The target is Mini-ribonuclease 3 from Eubacteriaceae.

Target sequence: MEKGQLKAKIKDFYPKNISRLEGKAFNPVNLAFMGDAIYESHVRRYVVLNHPKMKVSDLHRLCIRYVKATAQSKAVGVLHEGLTEDEKFIFRRGRNAATATAPKNTSIVEYKRATGFEAVIGYLFLTGAVNRMEDLIEKAVRILEAEKS

Starting minibinder: DDEDEEEEDYRDFAKKLEKLVIVVVYWIQRVVERGGGGDRAERLREAIELIAVNFIFFLYEYKEFLRRIRRRRR

Backbone model:
């Protein structure tokens, strides 16, 4: 493989910012896949920093409380009014693109809403709107914490 | 059947690896591409922290994956 071909392959692995127009046309299932990874990584950081002595098995269990579809559905239910028009468009695309078959123990409505939420995060991630993305993630976590209290 | 369930476990674990790679590559690329003095150093620190946290969870998930595979083979 020539050096030029290797550099092209490496560049293809690194995400780069796409335009808002490109993001709105992006495959919403792939947006949700990216958003799932990014959301979970931020939740993991959150629980580790707030529970520095907790063993990893308990940290994992705690993360599930924030990343499971029912939690994401609840959080986006509160956040939806404050989404921008582009974000609402992406949410609908992600929700509507989710498969008709939900995982066991999860309602199809909650699963679809969770996919929509993840698609918004993926959209913000890929378009480089990192501050907005982190704001939404923080608000989602706060909503779920308030329900616990 | 057991072989189909084991294949699903491998596929599910492969997705966890793909997500880890996404997180690692993105945060490294964002640090490299953005530049800037103090802000870049802070972003590098944050990226390393995020990567380390996600690697710890990945190792836990790997151990859980191995446990499931061993149970199926018994």
């Amino acid at each position: 493989m020539e050096k030029g071909q290797l550099k092209a392959k490496i560049k293809d692995f690194y995400p780069k910012n796409i335009s808002r127009l490109e993001g709105k046309a992006f495959n919403p299932v792939n947006l949700a896949f990216m958003g799932d990874a990014i959301y979970e990584s931020h939740v993991r950081r959150y629980v580790v920093l707030n529970h520095p002595k907790m063993k990893v098995s308990d940290l994992h269990r705690l993360c599930i409380r924030y990343v499971k579809a029912t939690a994401q559905s609840k959080a986006v239910g509160v956040l939806h009014e404050g989404l921008t028009e582009d974000e609402k468009f992406i949410f609908r695309r992600g929700r509507n693109a989710a498969t008709a078959t939900a995982p066991k123990n999860t309602s199809i409505v909650e699963y679809k809403r969770a996919t929509g939420f993840e698609a918004v995060i993926g959209y913000l991630f890929l378009t480089g709107a990192v501050n907005r993305m982190e704001d939404l993630i923080e608000k989602a976590v706060r909503i779920l914490e308030a329900e616990k209290s | 059947d057991d072989e189909d369930e084991e294949e699903e476990d491998y596929r599910d674990f492969a997705k966890k690896l793909e997500k880890l790679v996404i997180v690692v590559v993105y945060w490294i690329q964002r640090v490299v591409e953005r530049g800037g003095g103090g802000d870049r150093a802070e972003r590098l620190r944050e990226a390393i922290e995020l990567i380390a946290v996600n690697f710890i969870f990945f190792l836990y998930e790997y151990k859980e994956f191995l446990r499931r595979i061993r149970r199926r083979r018994r």

The structures here are predicted, and every verdict on binding is computed from their interfaces rather than measured.

## Mutant 1: Y26 and Q29

With the binder mutations Y26M and Q29I, computed binding falls far below that of the parent sequence, the best design so far. M26 keeps the tyrosine's contact with target F125 and adds M34, while I29 loses a faint touch on target Y14 and P15. The binder shifts, pulling its K19 off target F33 and its V23 off target A37, which may explain the drop.

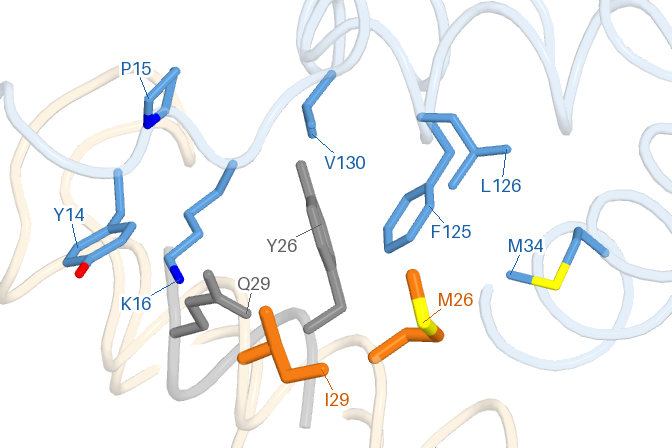
Y26M and Q29I near target Y14, P15, M34 and F125, with old side chains gray, new ones orange and target residues blue. In every panel, a dashed line is a polar contact in that particular model; the text follows the consensus of the predictions, so the two can differ.

## Mutant 2: R34 and F57

R34W and F57V send computed binding sharply down, and the binder cannot be placed reliably. R34 sits in a loop with no lasting target contact, whereas F57, on the second helix, nestles against target R44, V48, L59, H60 and C63. Valine is probably too small for that pocket, though the tryptophan could share the blame.

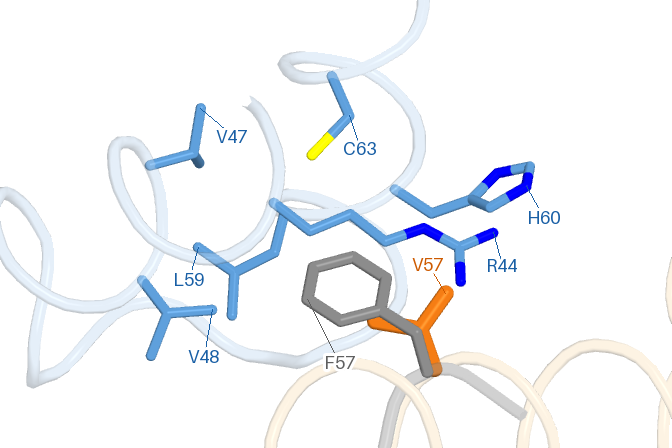
F57V among target R44, V48, L59, H60 and C63.

## Mutant 3: I22 and F57

Computed binding drops steeply with I22E and F57I, leaving the binder's position uncertain. I22, on the first helix, rests against target F33 and M34, a greasy surface unlikely to welcome a charge. Isoleucine at 57 stays hydrophobic but lacks the broad, flat ring.

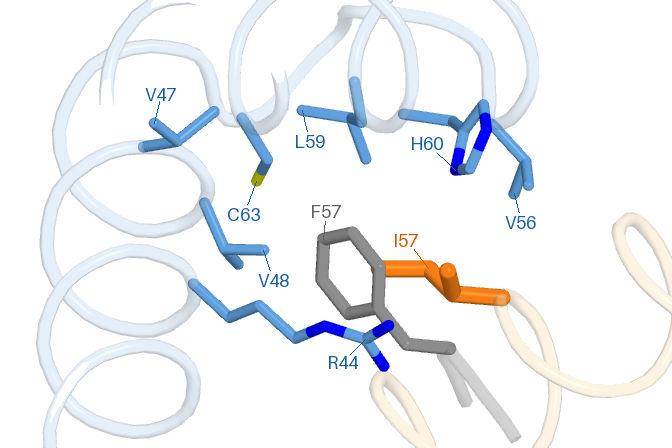
F57I beside target R44, V48, L59 and H60.

## Mutant 4: Y26 and R30

Y26R with R30E also takes computed binding far down, and no dependable complex emerges. In the parent sequence, Y26 lies against target F125 and R30 grazes target V130. Trading an aromatic ring for a charge may spoil that packing, but the charge reversal at 30 could matter too.

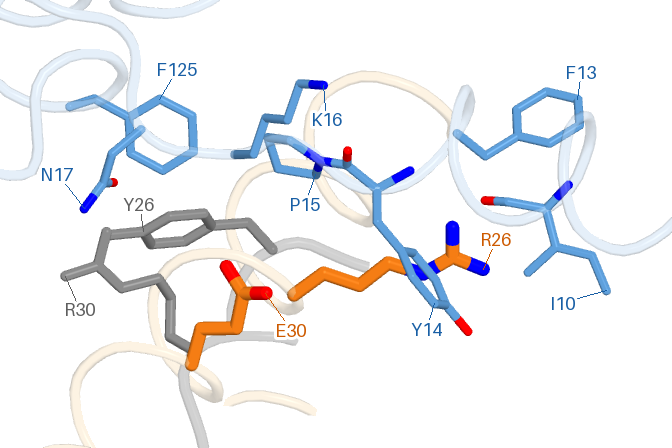
Y26R and R30E laid onto the parent sequence's pose, near target Y14, P15 and F125.

## Mutant 5: I56 and E61

For I56V and E61N, computed binding goes down heavily and the model finds no convincing placement. The binder's I56 leans on target V56, and its E61 forms a salt bridge with target R44 despite lying near the like-charged E40. Valine shortens the first side chain and asparagine neutralizes the second, so either contact may suffer.

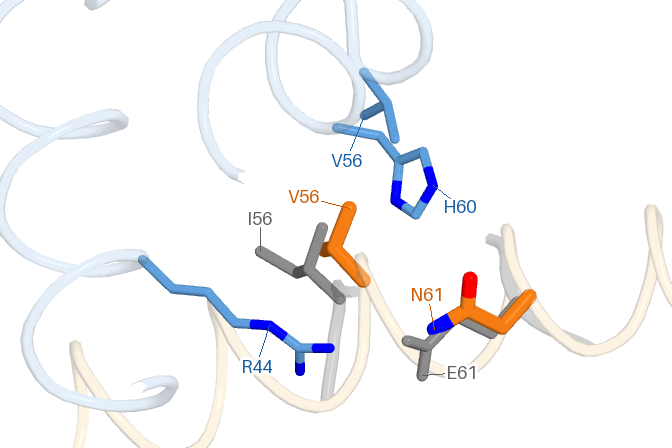
I56V and E61N with target R44, V56 and H60.

## Mutant 6: N54 and I56

N54D and I56M raise computed binding. N54 touches target S41 and hydrogen-bonds to R44; the similarly sized D54 hydrogen-bonds to S41 and forms a salt bridge with R44. M56 keeps the contact with target V56, while binder V53 slips off target V48. The new charge pair is a plausible source of the gain, though neither mutation is tested alone. This mutant becomes the parent sequence.

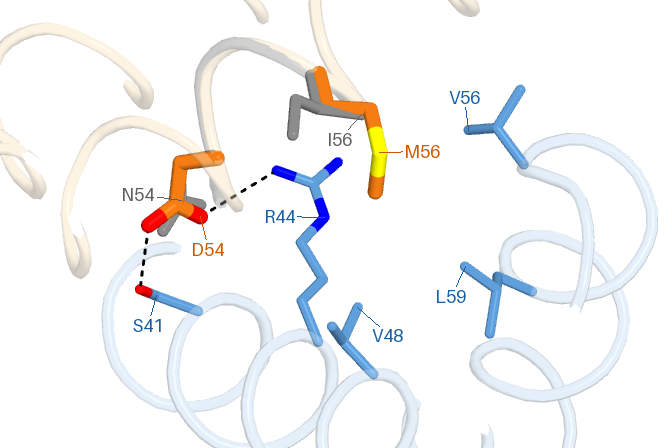
N54D and I56M with target S41, R44 and V56.

## Mutant 7: I28 and V53

Computed binding holds steady with I28L and V53I. Position 28 makes no consistent target contact either way. The larger I53 extends from target R44 to R45 and V48, but binder W27 loses target R45, so the changes may offset each other. Neither mutation is kept.

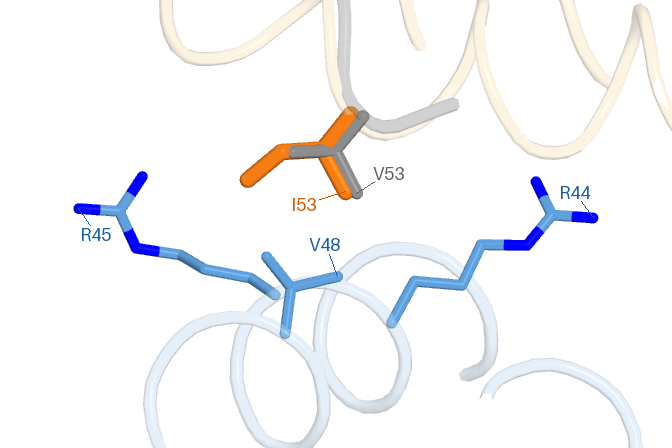
V53I against target R44, R45 and V48.

## Mutant 8: I22 and F57

I22L and F57L bring a large fall in computed binding. L22 retains target M34 and A37 but lets go of F33, as does binder E18. L57 holds target R44 and H60 while losing V48, L59 and C63. Fresh contacts, from binder V53 to target V48 and binder E61 to target H60, do not compensate. Shape seems to matter here as well as hydrophobicity.

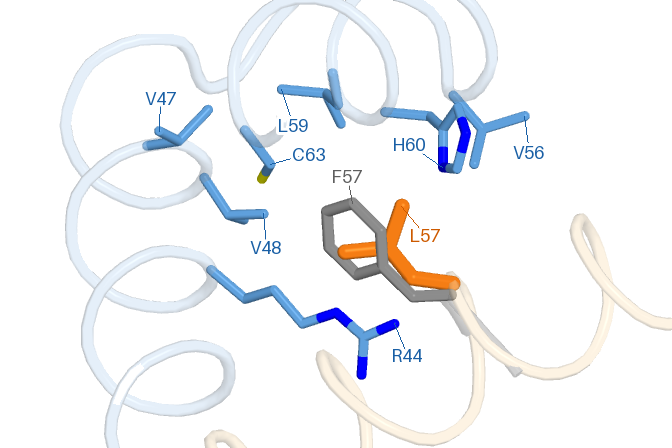
F57L among target R44, V48, L59, H60 and C63.

## Mutant 9: R40 and V53

R40L and V53I leave computed binding about level, and are set aside. Position 40 stays clear of the interface. I53 adds target V48 and binder E61 gains target H60, but binder W27 again loses target R45. Extra bulk at 53 appears tolerated without being rewarded.

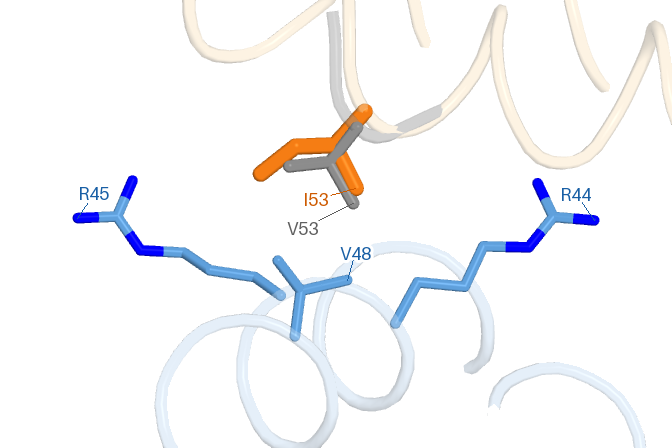
V53I beside target R44, R45 and V48.

## Mutant 10: K19 and F57

With K19E and F57I, computed binding plunges and the binder has no trustworthy position. K19 lies across target F33 and A37 and forms a salt bridge with D36, which a glutamate would be expected to repel. The ring at 57 disappears too, so the two costs cannot be separated.

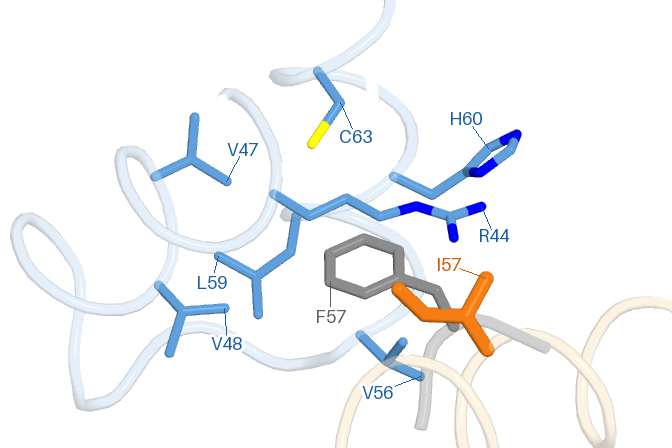
F57I laid onto the parent sequence's pose, near target R44, V48, L59 and H60.

## Mutant 11: F57 and E61

F57Y and E61D lower computed binding drastically, and the arrangement of the complex is in doubt. Tyrosine keeps the ring but brings a hydroxyl to the largely nonpolar pocket by target V48, L59 and C63. Aspartate keeps the charge but may be too short to reach target R44.

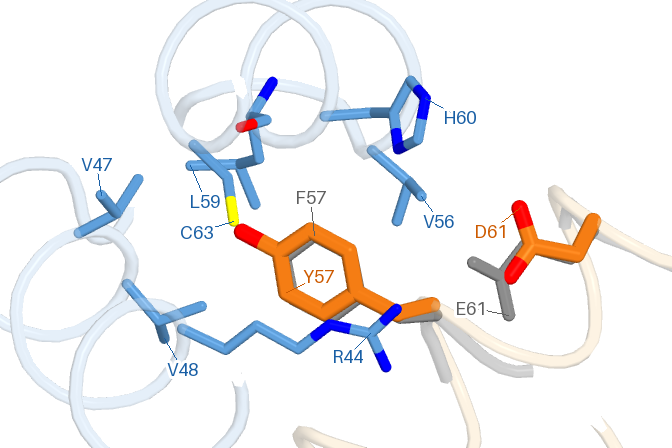
F57Y and E61D with target R44, V48, L59, H60 and C63.

## Mutant 12: I22 and E61

Under I22E and E61T, computed binding goes far down, with no reliable docking. Glutamate replaces a side chain that fits against the nonpolar F33, M34 and A37 of the target, and threonine cannot renew the salt bridge to target R44. Either could be enough.

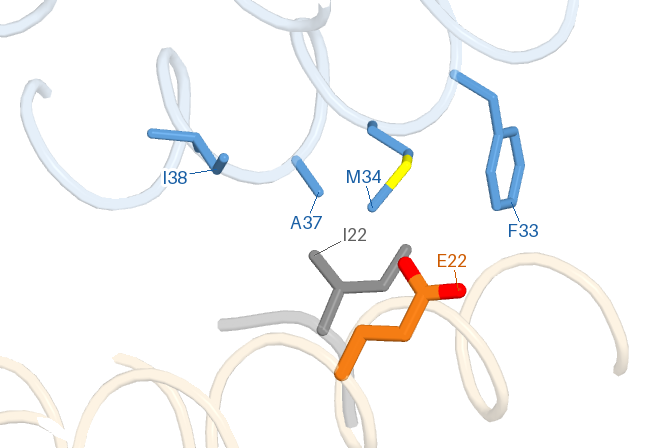
I22E near target F33, M34, A37 and I38.

## Mutant 13: K19 and E61

The pair K19I and E61T cuts computed binding severely and leaves the complex unresolved. Isoleucine might still suit target F33 and A37, but this mutant gives up the charges that pair with target D36 and R44. Those salt bridges may help hold both helices in place.

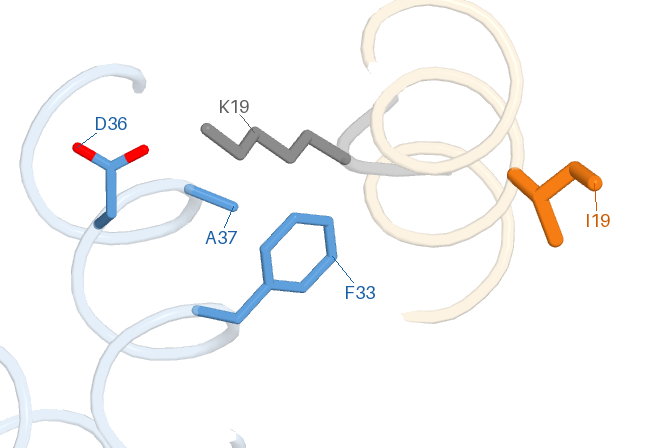
K19I laid onto the parent sequence's pose, beside target F33, D36 and A37.

## Mutant 14: A41 and L50

Computed binding goes up with A41E and L50A. Position 41 has no lasting target contact before or after. L50 presses on target R45, which A50 only brushes, and binder W27 loses that arginine too. Meanwhile, binder E49 gains a salt bridge with target R45, and binder V53 regains target V48. Removing the leucine may free the arginine to pair with E49, though E41 could also contribute. Both mutations pass into the parent sequence.

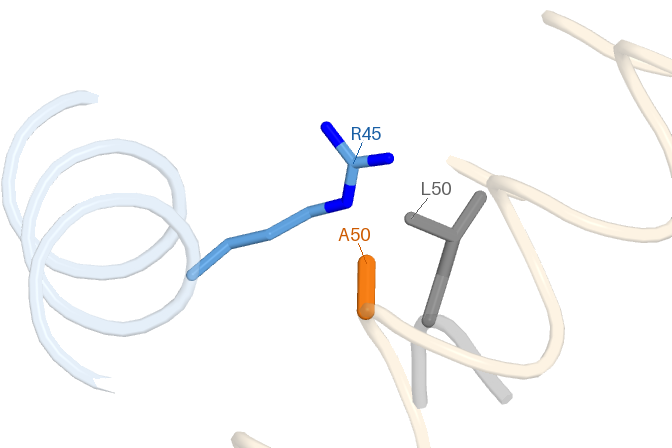
L50A next to target R45.

## Mutant 15: D1 and D2

D1S and D2I make little difference to computed binding. Neither the old nor the new residues at this tip of the binder engage the target, and a new contact between binder V25 and target P15 brings no evident benefit. The parent sequence stays.

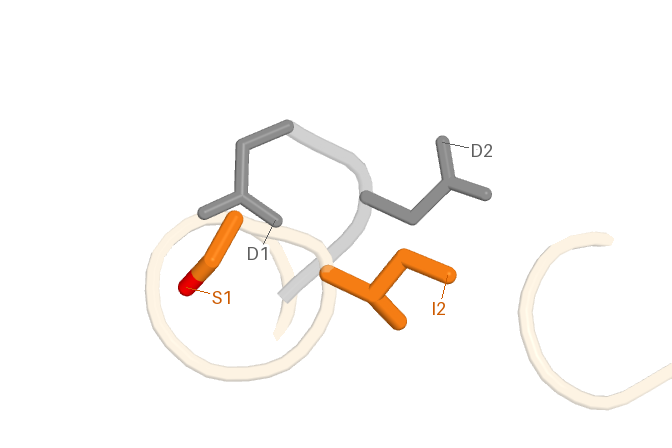
D1S and D2I, with no target residue close enough to draw.

## Mutant 16: E18 and V25

After E18A and V25G, computed binding is essentially unchanged. Alanine still touches target F33, suggesting that the glutamate's charge is dispensable. Position 25 has no stable target contact in either version, and binder W27 recovers target R45. Neither mutation carries forward.

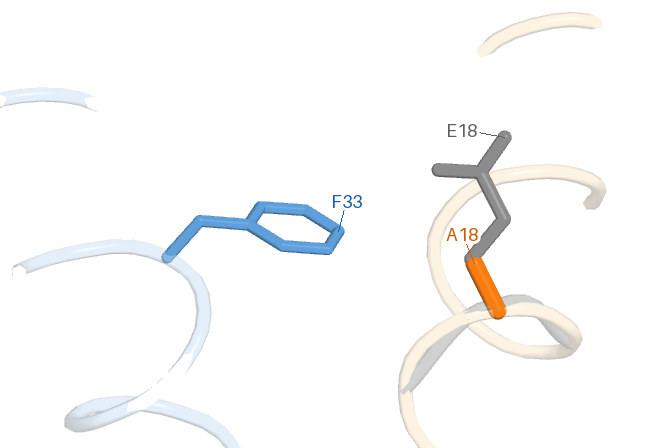
E18A against target F33.

## Mutant 17: E46 and E49

E46F and E49D push computed binding down. F46 lies against target R45 as the glutamate did, but without a complementary charge. The shorter D49 only skims that arginine, and the salt bridge is gone. Weaker charge pairing is the likely cause, and the mutant is dropped.

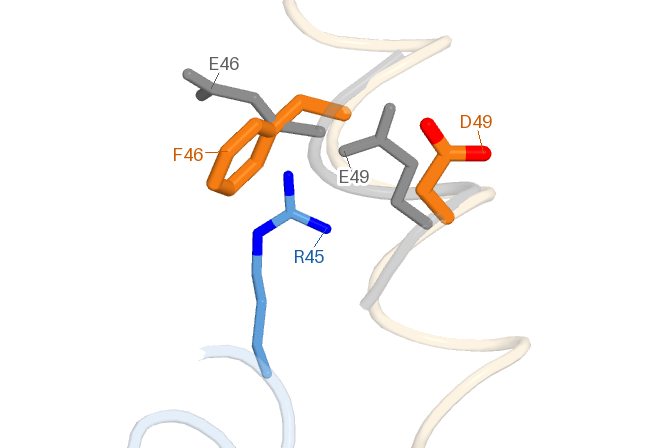
E46F and E49D around target R45.

## What the predictions favor

The best design is mutant 14, carrying A41E, L50A, N54D and I56M. Its interface is confidently modelled, and its computed binding is far above the starting design's.

Final sequence: DDEDEEEEDYRDFAKKLEKLVIVVVYWIQRVVERGGGGDREERLREAIEAIAVDFMFFLYEYKEFLRRIRRRRR

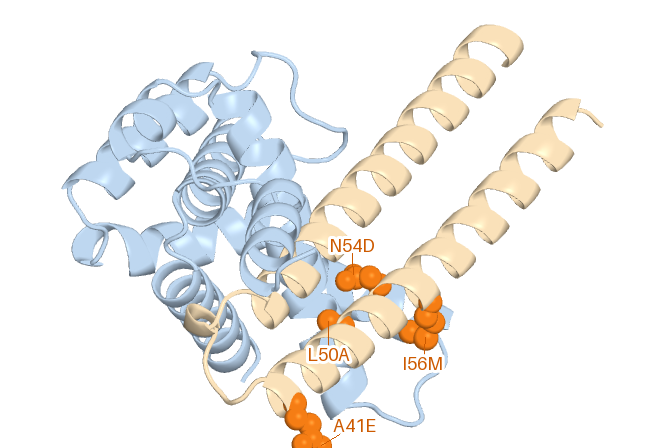
The final complex, with the target pale blue, the binder pale orange and side chains that differ from the start as orange spheres.

Because the mutations come in pairs, preferences at single positions are inferences. The predictions favor phenylalanine at binder position 57, in the pocket formed by target R44, V48, L59, H60 and C63, with M56 and Y60 covering target V56 nearby. On the first helix they favor isoleucine at 22, against target F33, M34, A37 and I38. They also favor tyrosine at 26, which in the final model packs against target I38, F125 and M133 and hydrogen-bonds to H42 and E134.

Around this packing, matched charges fare best: binder K19 with target D36, binder R30 with target E134, binder D54 and E61 with target R44, and binder E49 with target R45. A small residue at binder position 50 may give that last pair room. The binder's N-terminal tip and positions 18, 25, 28, 40 and 53 appear to accept the changes tried.

Computed binding goes down in every mutant that replaces binder K19, I22, Y26, F57 or E61, even conservatively. The predictions therefore argue against losing or altering the ring at 57, placing charges on the nonpolar patches, and shortening or neutralizing the glutamates that reach the target's arginines.